Redesigning a minibinder against a phage protein

Our target was a phage protein from Gammaproteobacteria, possibly a single domain of it: MSTAINDVIAERQRQHSVKGYSTQHDDTYVGNELAAAAISYIEPMEAENYWPADWHDGCFKPKDYRRNLVKAAALLLAEIERLDRAQGGDDA

Our starting binder had 87 residues: QLSPREQRHAYRAVFVLRRMVRAARRGTPPPAPPAAAPDDDDEPPPSSLAGLLALLYRVPLSYYSERTRRALREAERLNRRQQRQQQ

Predicted complex (target, then binder):
């Protein structure tokens, strides 16, 4: 398992320990906010165009580019997990 | 090509600058800067237009998008206006 995968896992766990990043809270992001935040870290020079309007601007904390990509990957994982829960909830 | 240190400083400074220009264009006050988080190991960017401009002009303008270069020009106009009003 690569150090990149381990870094993304650690970042995803860090996001869970910060207030507002629970699975219940993530389920409120039906407007693709997690993906928009990920885009903000992928293109940090253009982040102002993508950072979700309802999110506090101070929560955008870019670092060097590699670290930003780790943050973006963890946010994309959170969005995929949200979609999987929503699809699973429709299977009755 | 930006060094890792330049990347960290420029990314945050561009975000804050474009926020400030957007707020000024709309006539709203910018959001208050957040308190430093316990796990934040970087120095926060300058909170003034003059400080942000000085930081961002350390990097050649060719590294910035046209949207950011427009924001830099508007920030310069706002900064000059603020300096005149403080005299």
């Amino acid at each position: 398992m690569s150090t990149a995968i381990n870094d993304v896992i650690a970042e995803r766990q860090r996001q869970h320990s910060v207030k507002g990043y629970s699975t219940q809270h993530d389920d409120t992001y039906v407007g693709n906010e997690l993906a928009a935040a990920a885009i903000s870290y992928i293109e940090p020079m253009e982040a102002e165009n993508y950072w979700p309007a309802d999110w506090h601007d101070g929560c955008f904390k870019p670092k060097d580019y590699r670290r930003n990509l780790v943050k973006a990957a963890a946010l994309l994982l959170a969005e995929i997990e949200r979609l999987d829960r929503a699809q699973g909830g429709d299977d009755a | 090509q930006l060094s890792p240190r330049e990347q960290r400083h420029a990314y945050r400074a561009v975000f804050v600058l474009r926020r400030m220009v957007r707020a000024a264009r709309r006539g709203t006050p910018p959001p208050a800067p957040p308190a430093a988080a316990p796990d934040d190991d970087d120095e926060p960017p300058p909170s003034s237009l003059a400080g942000l401009l000085a930081l961002l002009y350390r990097v050649p303008l060719s590294y910035y998008s046209e949207r950011t270069r427009r924001a830099l020009r508007e920030a310069e106009r706002l900064n000059r206006r603020q300096q005149r009003q403080q005299q």

Let's look first at the site. The target offered a nonpolar surface around Met45, Trp51, Phe60 and Pro62, along with acidic Glu46, Glu48 and Asp57 and basic Lys63. The binder met it mainly with its first helix, helped by loops and its third helix. Every structure and binding outcome here was computed, with designs judged on their predicted interfaces rather than by measurement. All replacements were made in the binder, each time on the running best.

Design 1. With arginine 67 to asparagine, predicted binding improved. This third-helix position traded a salt bridge with the target's Glu46 for a hydrogen bond, while binder Arg18 lost its hydrogen bond to target Asn49. A compact amide may have suited the spot better than a long, flexible arginine. We carried Asn67 forward.

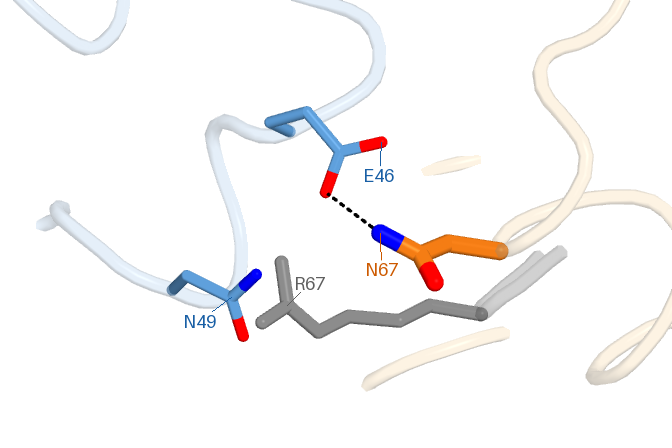
Arginine 67 to asparagine near target Glu46 and Asn49, with the old side chain gray, the new one orange and target residues blue. The close-ups each come from a single predicted structure, whose polar contacts are dashed; the description keeps to bonds found in a majority of the models.

Design 2. Applied to the running best, arginine 8 to alanine favored binding in the prediction. Both side chains lay against the target's Lys63 from the first helix, so removing a positive charge may have eased repulsion, although binder Arg12 now sat near that lysine. Binder Arg19 also gained a hydrogen bond to the backbone of target Glu48. We kept Ala8.

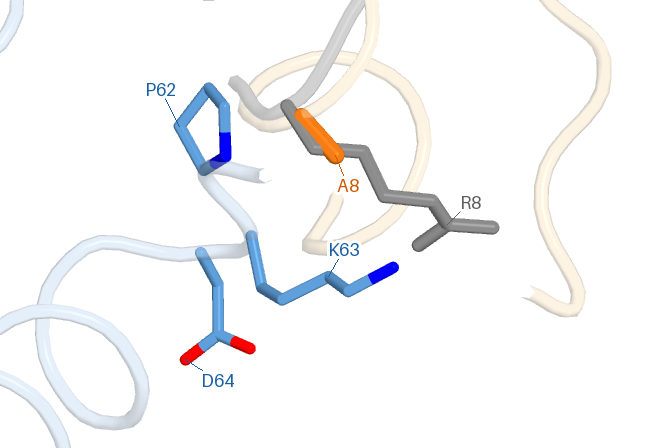
Arginine 8 to alanine, with target Pro62, Lys63 and Asp64.

Design 3. Upon changing glutamine 7 to glutamate and phenylalanine 15 to tyrosine, the complex was predicted to form about as readily. Both first-helix positions retained their contacts. The tyrosine added a hydrogen bond to target Asp57, perhaps offset by binder Arg19 losing its polar links to target Glu48. Neither replacement was kept.

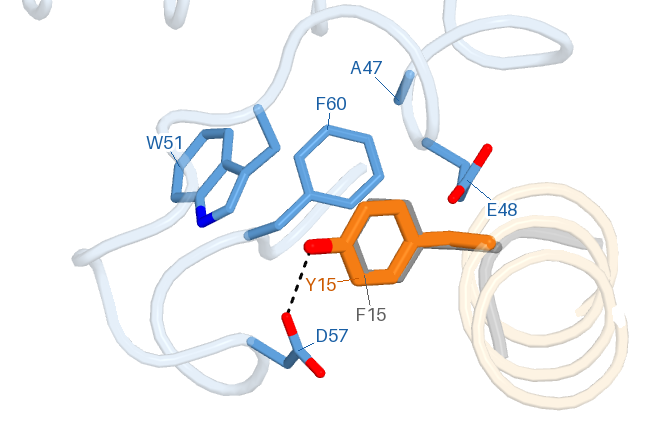
Phenylalanine 15 to tyrosine, with target Ala47, Glu48, Trp51, Asp57 and Phe60.

Design 4. As long as it included arginine 18 to glutamine, the binder was expected to underperform the running best. From the first helix, arginine had hydrogen-bonded to the target's Met45 backbone and paired with its Glu46. Glutamine, shorter and uncharged, merely rested against target Glu48, which likely explained the decline. Arg18 stayed.

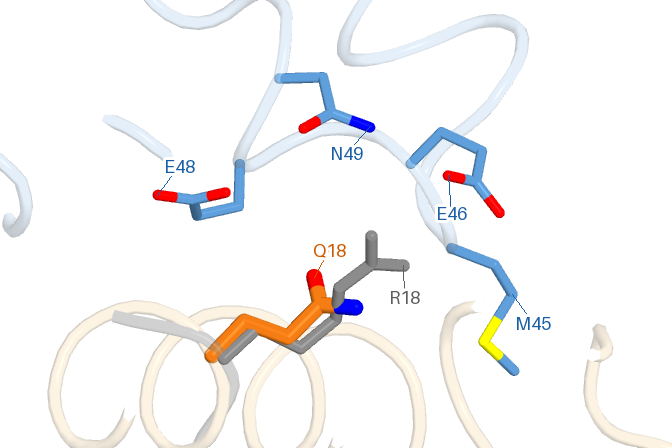
Arginine 18 to glutamine, with target Met45, Glu46, Glu48 and Asn49.

Design 5. The double replacement of arginine 18 to glutamine and aspartate 39 to glutamate compromised predicted affinity. Position 18 suffered the same losses, and loop position 39 gave up its salt bridges to the target's Arg14 and Lys61. Since Gln18 alone had been unfavorable, we could not assign blame to Glu39. The running best stood.

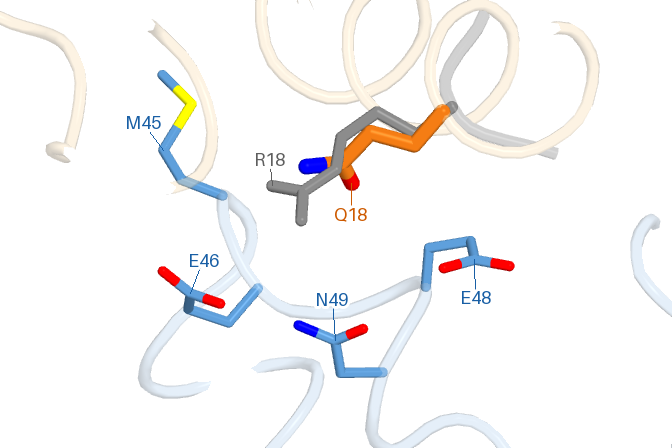
Arginine 18 to glutamine in the double replacement, beside target Met45, Glu46, Glu48 and Asn49.

Design 6. Versus the running best, the variant with alanine 8 to arginine and threonine 68 to alanine was predicted to be the weaker binder. Position 68, in the third helix, only grazed the target before and after. Arg8 put a positive charge back against target Lys63, and binder Arg19 lost its backbone hydrogen bond to target Glu48. Undoing design 2 was thus the likelier cause, and we kept neither replacement.

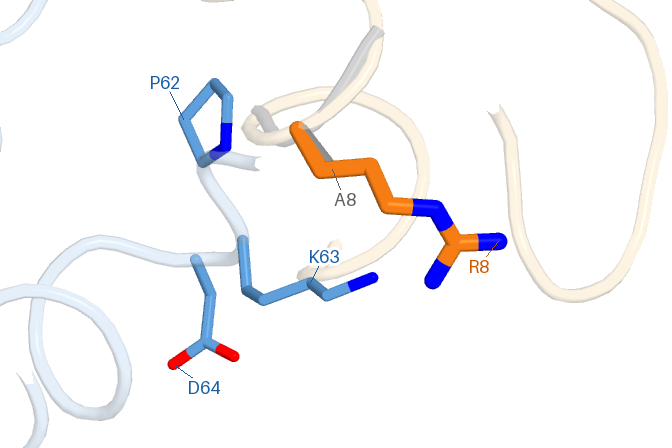
Alanine 8 to arginine, with target Pro62, Lys63 and Asp64.

Design 7. With valine 14 to phenylalanine, predicted binding weakened sharply. The small first-helix valine had nestled against target Met45, whereas the variant could not be placed reliably on the target. The ring may simply have been too bulky, and we discarded it.

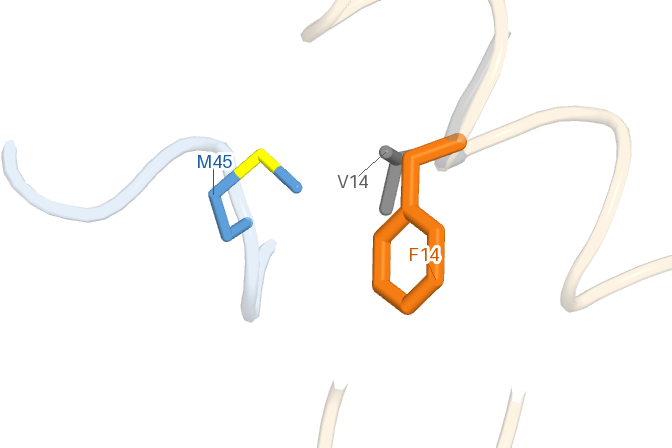
Valine 14 to phenylalanine, with target Met45.

Design 8. Applied to the running best, arginine 22 to lysine was essentially neutral for computed binding. Lysine preserved this first-helix position's packing and salt bridge with target Glu48 and its hydrogen bond to target Asn49. Either long, positive side chain apparently served, and Arg22 remained.

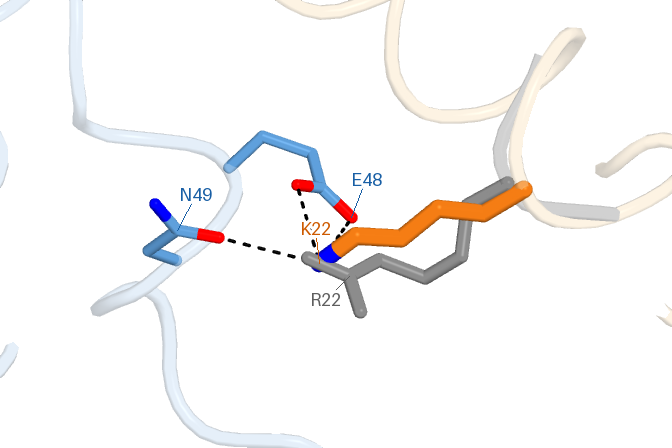
Arginine 22 to lysine, with target Glu48 and Asn49.

Design 9. Upon changing glutamine 7 to phenylalanine and arginine 22 to tryptophan, the complex was predicted to form far less readily. Gln7 had hydrogen-bonded to the target's Tyr65 backbone, and Arg22 had paired with its Glu48. Large aromatics were unlikely to reproduce those interactions, but no trustworthy arrangement emerged, and we could not separate their effects. Both were dropped.

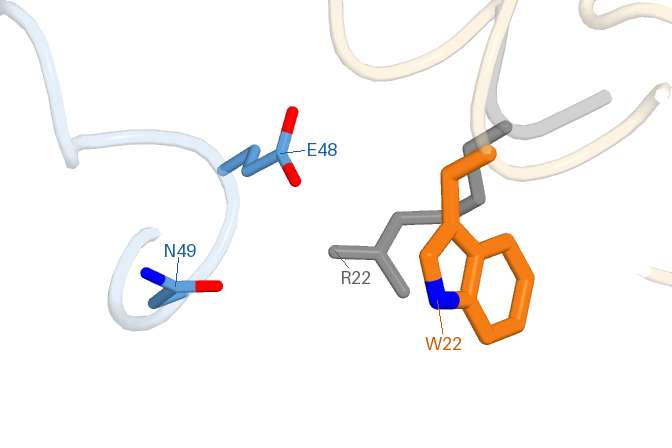
Arginine 22 to tryptophan, with target Glu48 and Asn49.

Design 10. As long as it carried arginine 18 to histidine and arginine 19 to histidine, the binder was expected to trail the running best. Both histidines still touched target Glu48, and His19 hydrogen-bonded to target Asp57. Gone, however, were the arginines' backbone hydrogen bonds and their salt bridges to target Glu46, Glu48 and Asp57. Shorter and mostly uncharged, histidine probably matched this acidic patch poorly. The arginines stayed.

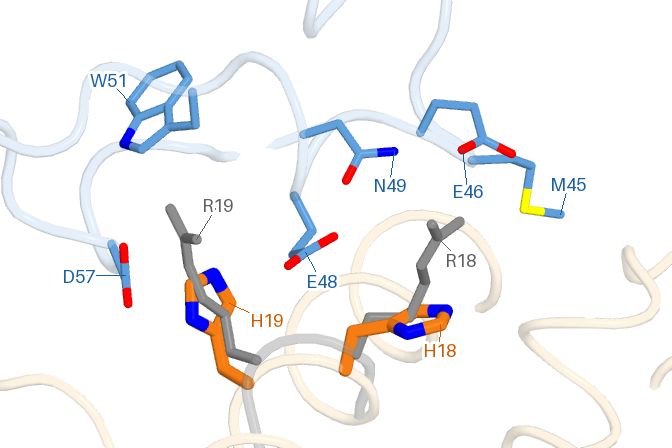
Arginines 18 and 19 to histidine, with target Met45, Glu46, Glu48 and Asp57.

Design 11. The double replacement of valine 14 to threonine and tyrosine 64 to phenylalanine boosted predicted affinity. Both positions, one helical and one in a loop, still leaned on target Met45, and binder Thr68 gained a hydrogen bond to that residue's backbone. Threonine preserved valine's size, and phenylalanine may have offered methionine a less polar neighbor, but neither was tested alone. We carried both forward.

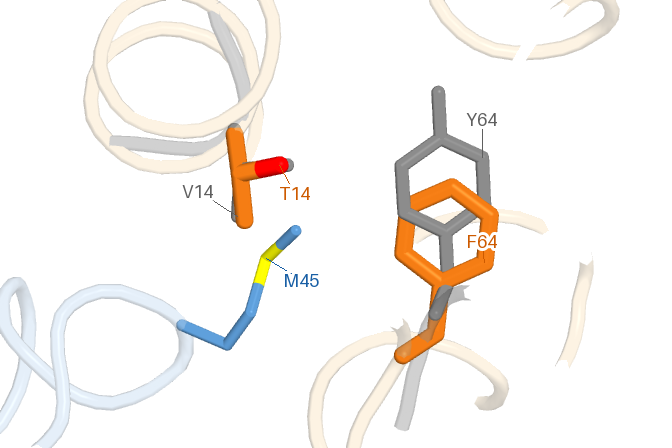
Valine 14 to threonine and tyrosine 64 to phenylalanine, with target Met45.

Design 12. Versus the running best, the phenylalanine 15 to asparagine variant was predicted to be much the weaker binder. The ring had lain against the target's Ala47, Glu48, Trp51, Asp57 and Phe60. A small polar amide presumably could not cover that surface, and the binder's placement became uncertain. Phe15 stayed.

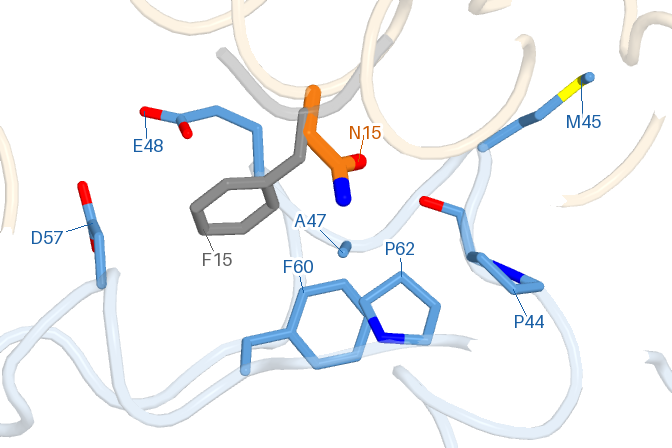
Phenylalanine 15 to asparagine, with target Ala47, Glu48, Asp57 and Phe60.

Design 13. With aspartate 39 to glutamate, predicted binding held steady. The aspartate by now had no lasting target contact. The longer glutamate reached the target's Arg14 and Lys61, but binder Asp42 lost its salt bridge to target Lys63. The loop may just have exchanged charge pairs, and the running best was unchanged.

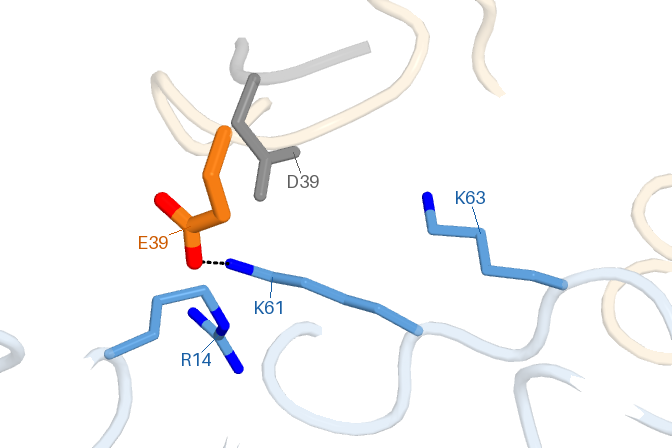
Aspartate 39 to glutamate, with target Arg14, Lys61 and Lys63.

Design 14. Applied to the running best, proline 4 to tyrosine and phenylalanine 15 to aspartate strongly disfavored modelled binding. Pro4, early in the first helix, had touched target Asp64, and the variant gave no dependable bound structure. Aspartate removed the ring and brought negative charge toward target Glu48 and Asp57, a plausible cause given design 12, though Tyr4 may have contributed. We kept neither.

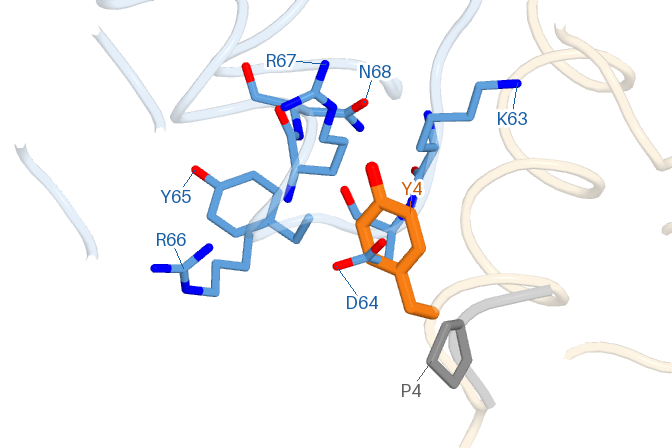
Proline 4 to tyrosine, overlaid on the earlier design's pose, with target Lys63 through Asn68.

Design 15. Upon changing aspartate 39 to glutamate and threonine 68 to alanine, the complex was predicted to form more readily. Position 39 made no persistent contact either way, while position 68 swapped its hydrogen bond to the target's Met45 backbone for packing against that residue. Since Glu39 alone had been neutral, alanine's nonpolar contact was the likelier source of the gain. In design 6, alongside Arg8, Val14 and Tyr64, that alanine had scarcely reached the target. We kept both replacements.

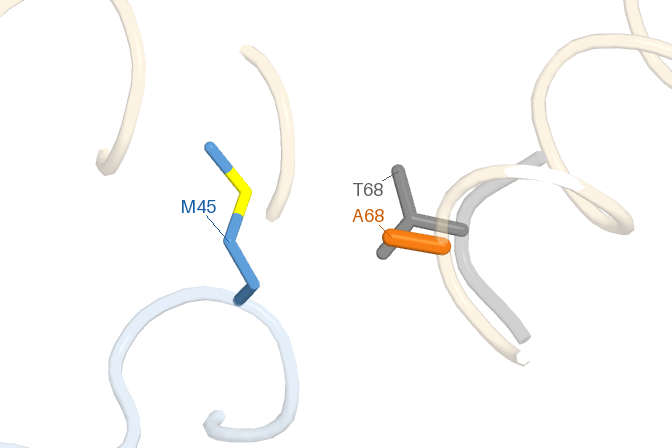
Threonine 68 to alanine, with target Met45.

Design 16. As long as it included arginine 18 to tyrosine and alanine 68 to valine, the binder was expected to fall far behind the running best. There was no reliable complex to inspect. Tyrosine could not supply arginine's salt bridge to target Glu46, and valine may have crowded target Met45, but their shares remained unknown. Both were dropped.

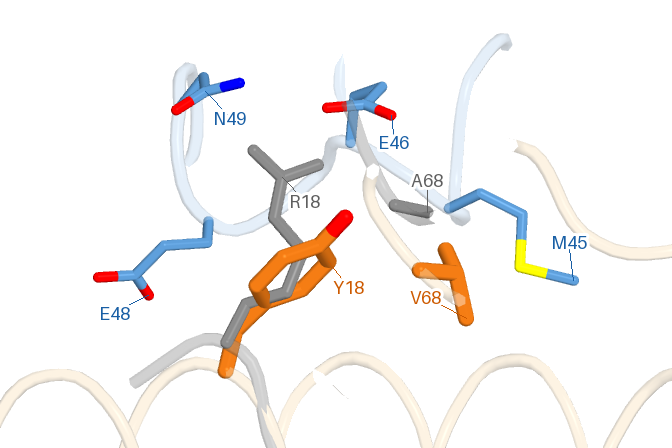
Arginine 18 to tyrosine and alanine 68 to valine, with target Met45, Glu46, Glu48 and Asn49.

That left design 15 as the overall best, predicted to bind far better than the start. It carried Ala8, Thr14, Glu39, Phe64, Asn67 and Ala68: QLSPREQAHAYRATFVLRRMVRAARRGTPPPAPPAAAPEDDDEPPPSSLAGLLALLYRVPLSYFSENARRALREAERLNRRQQRQQQ

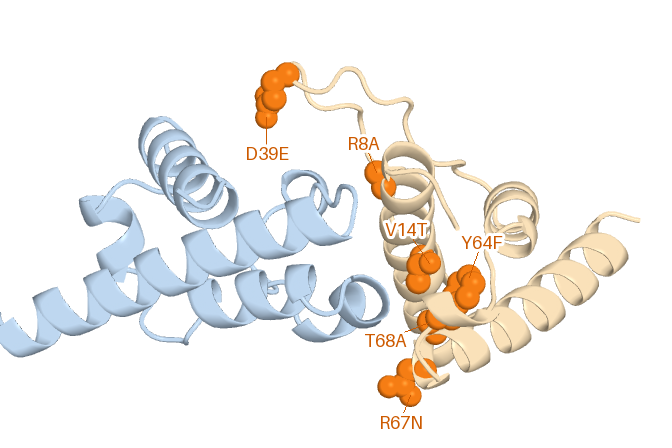
The final complex, with the target pale blue, the binder pale orange and side chains differing from the start as orange spheres.

So what did this target want? The predictions favored an aromatic ring at binder position 15, either phenylalanine or tyrosine, and long positive side chains facing the target's Glu46, Glu48 and Asp57: arginine at 18, probably arginine at 19, and arginine or lysine at 22. Around target Met45, they favored the combination of compact residues at 14 and 68 with phenylalanine at 64, joined by the binder's Tyr11, which was never varied. They also preferred asparagine at 67 beside target Glu46 and alanine at 8 beside target Lys63. The things to avoid, on these predictions, were arginine at 8, bulk at 14, a small polar residue at 15, and giving up the arginine at 18.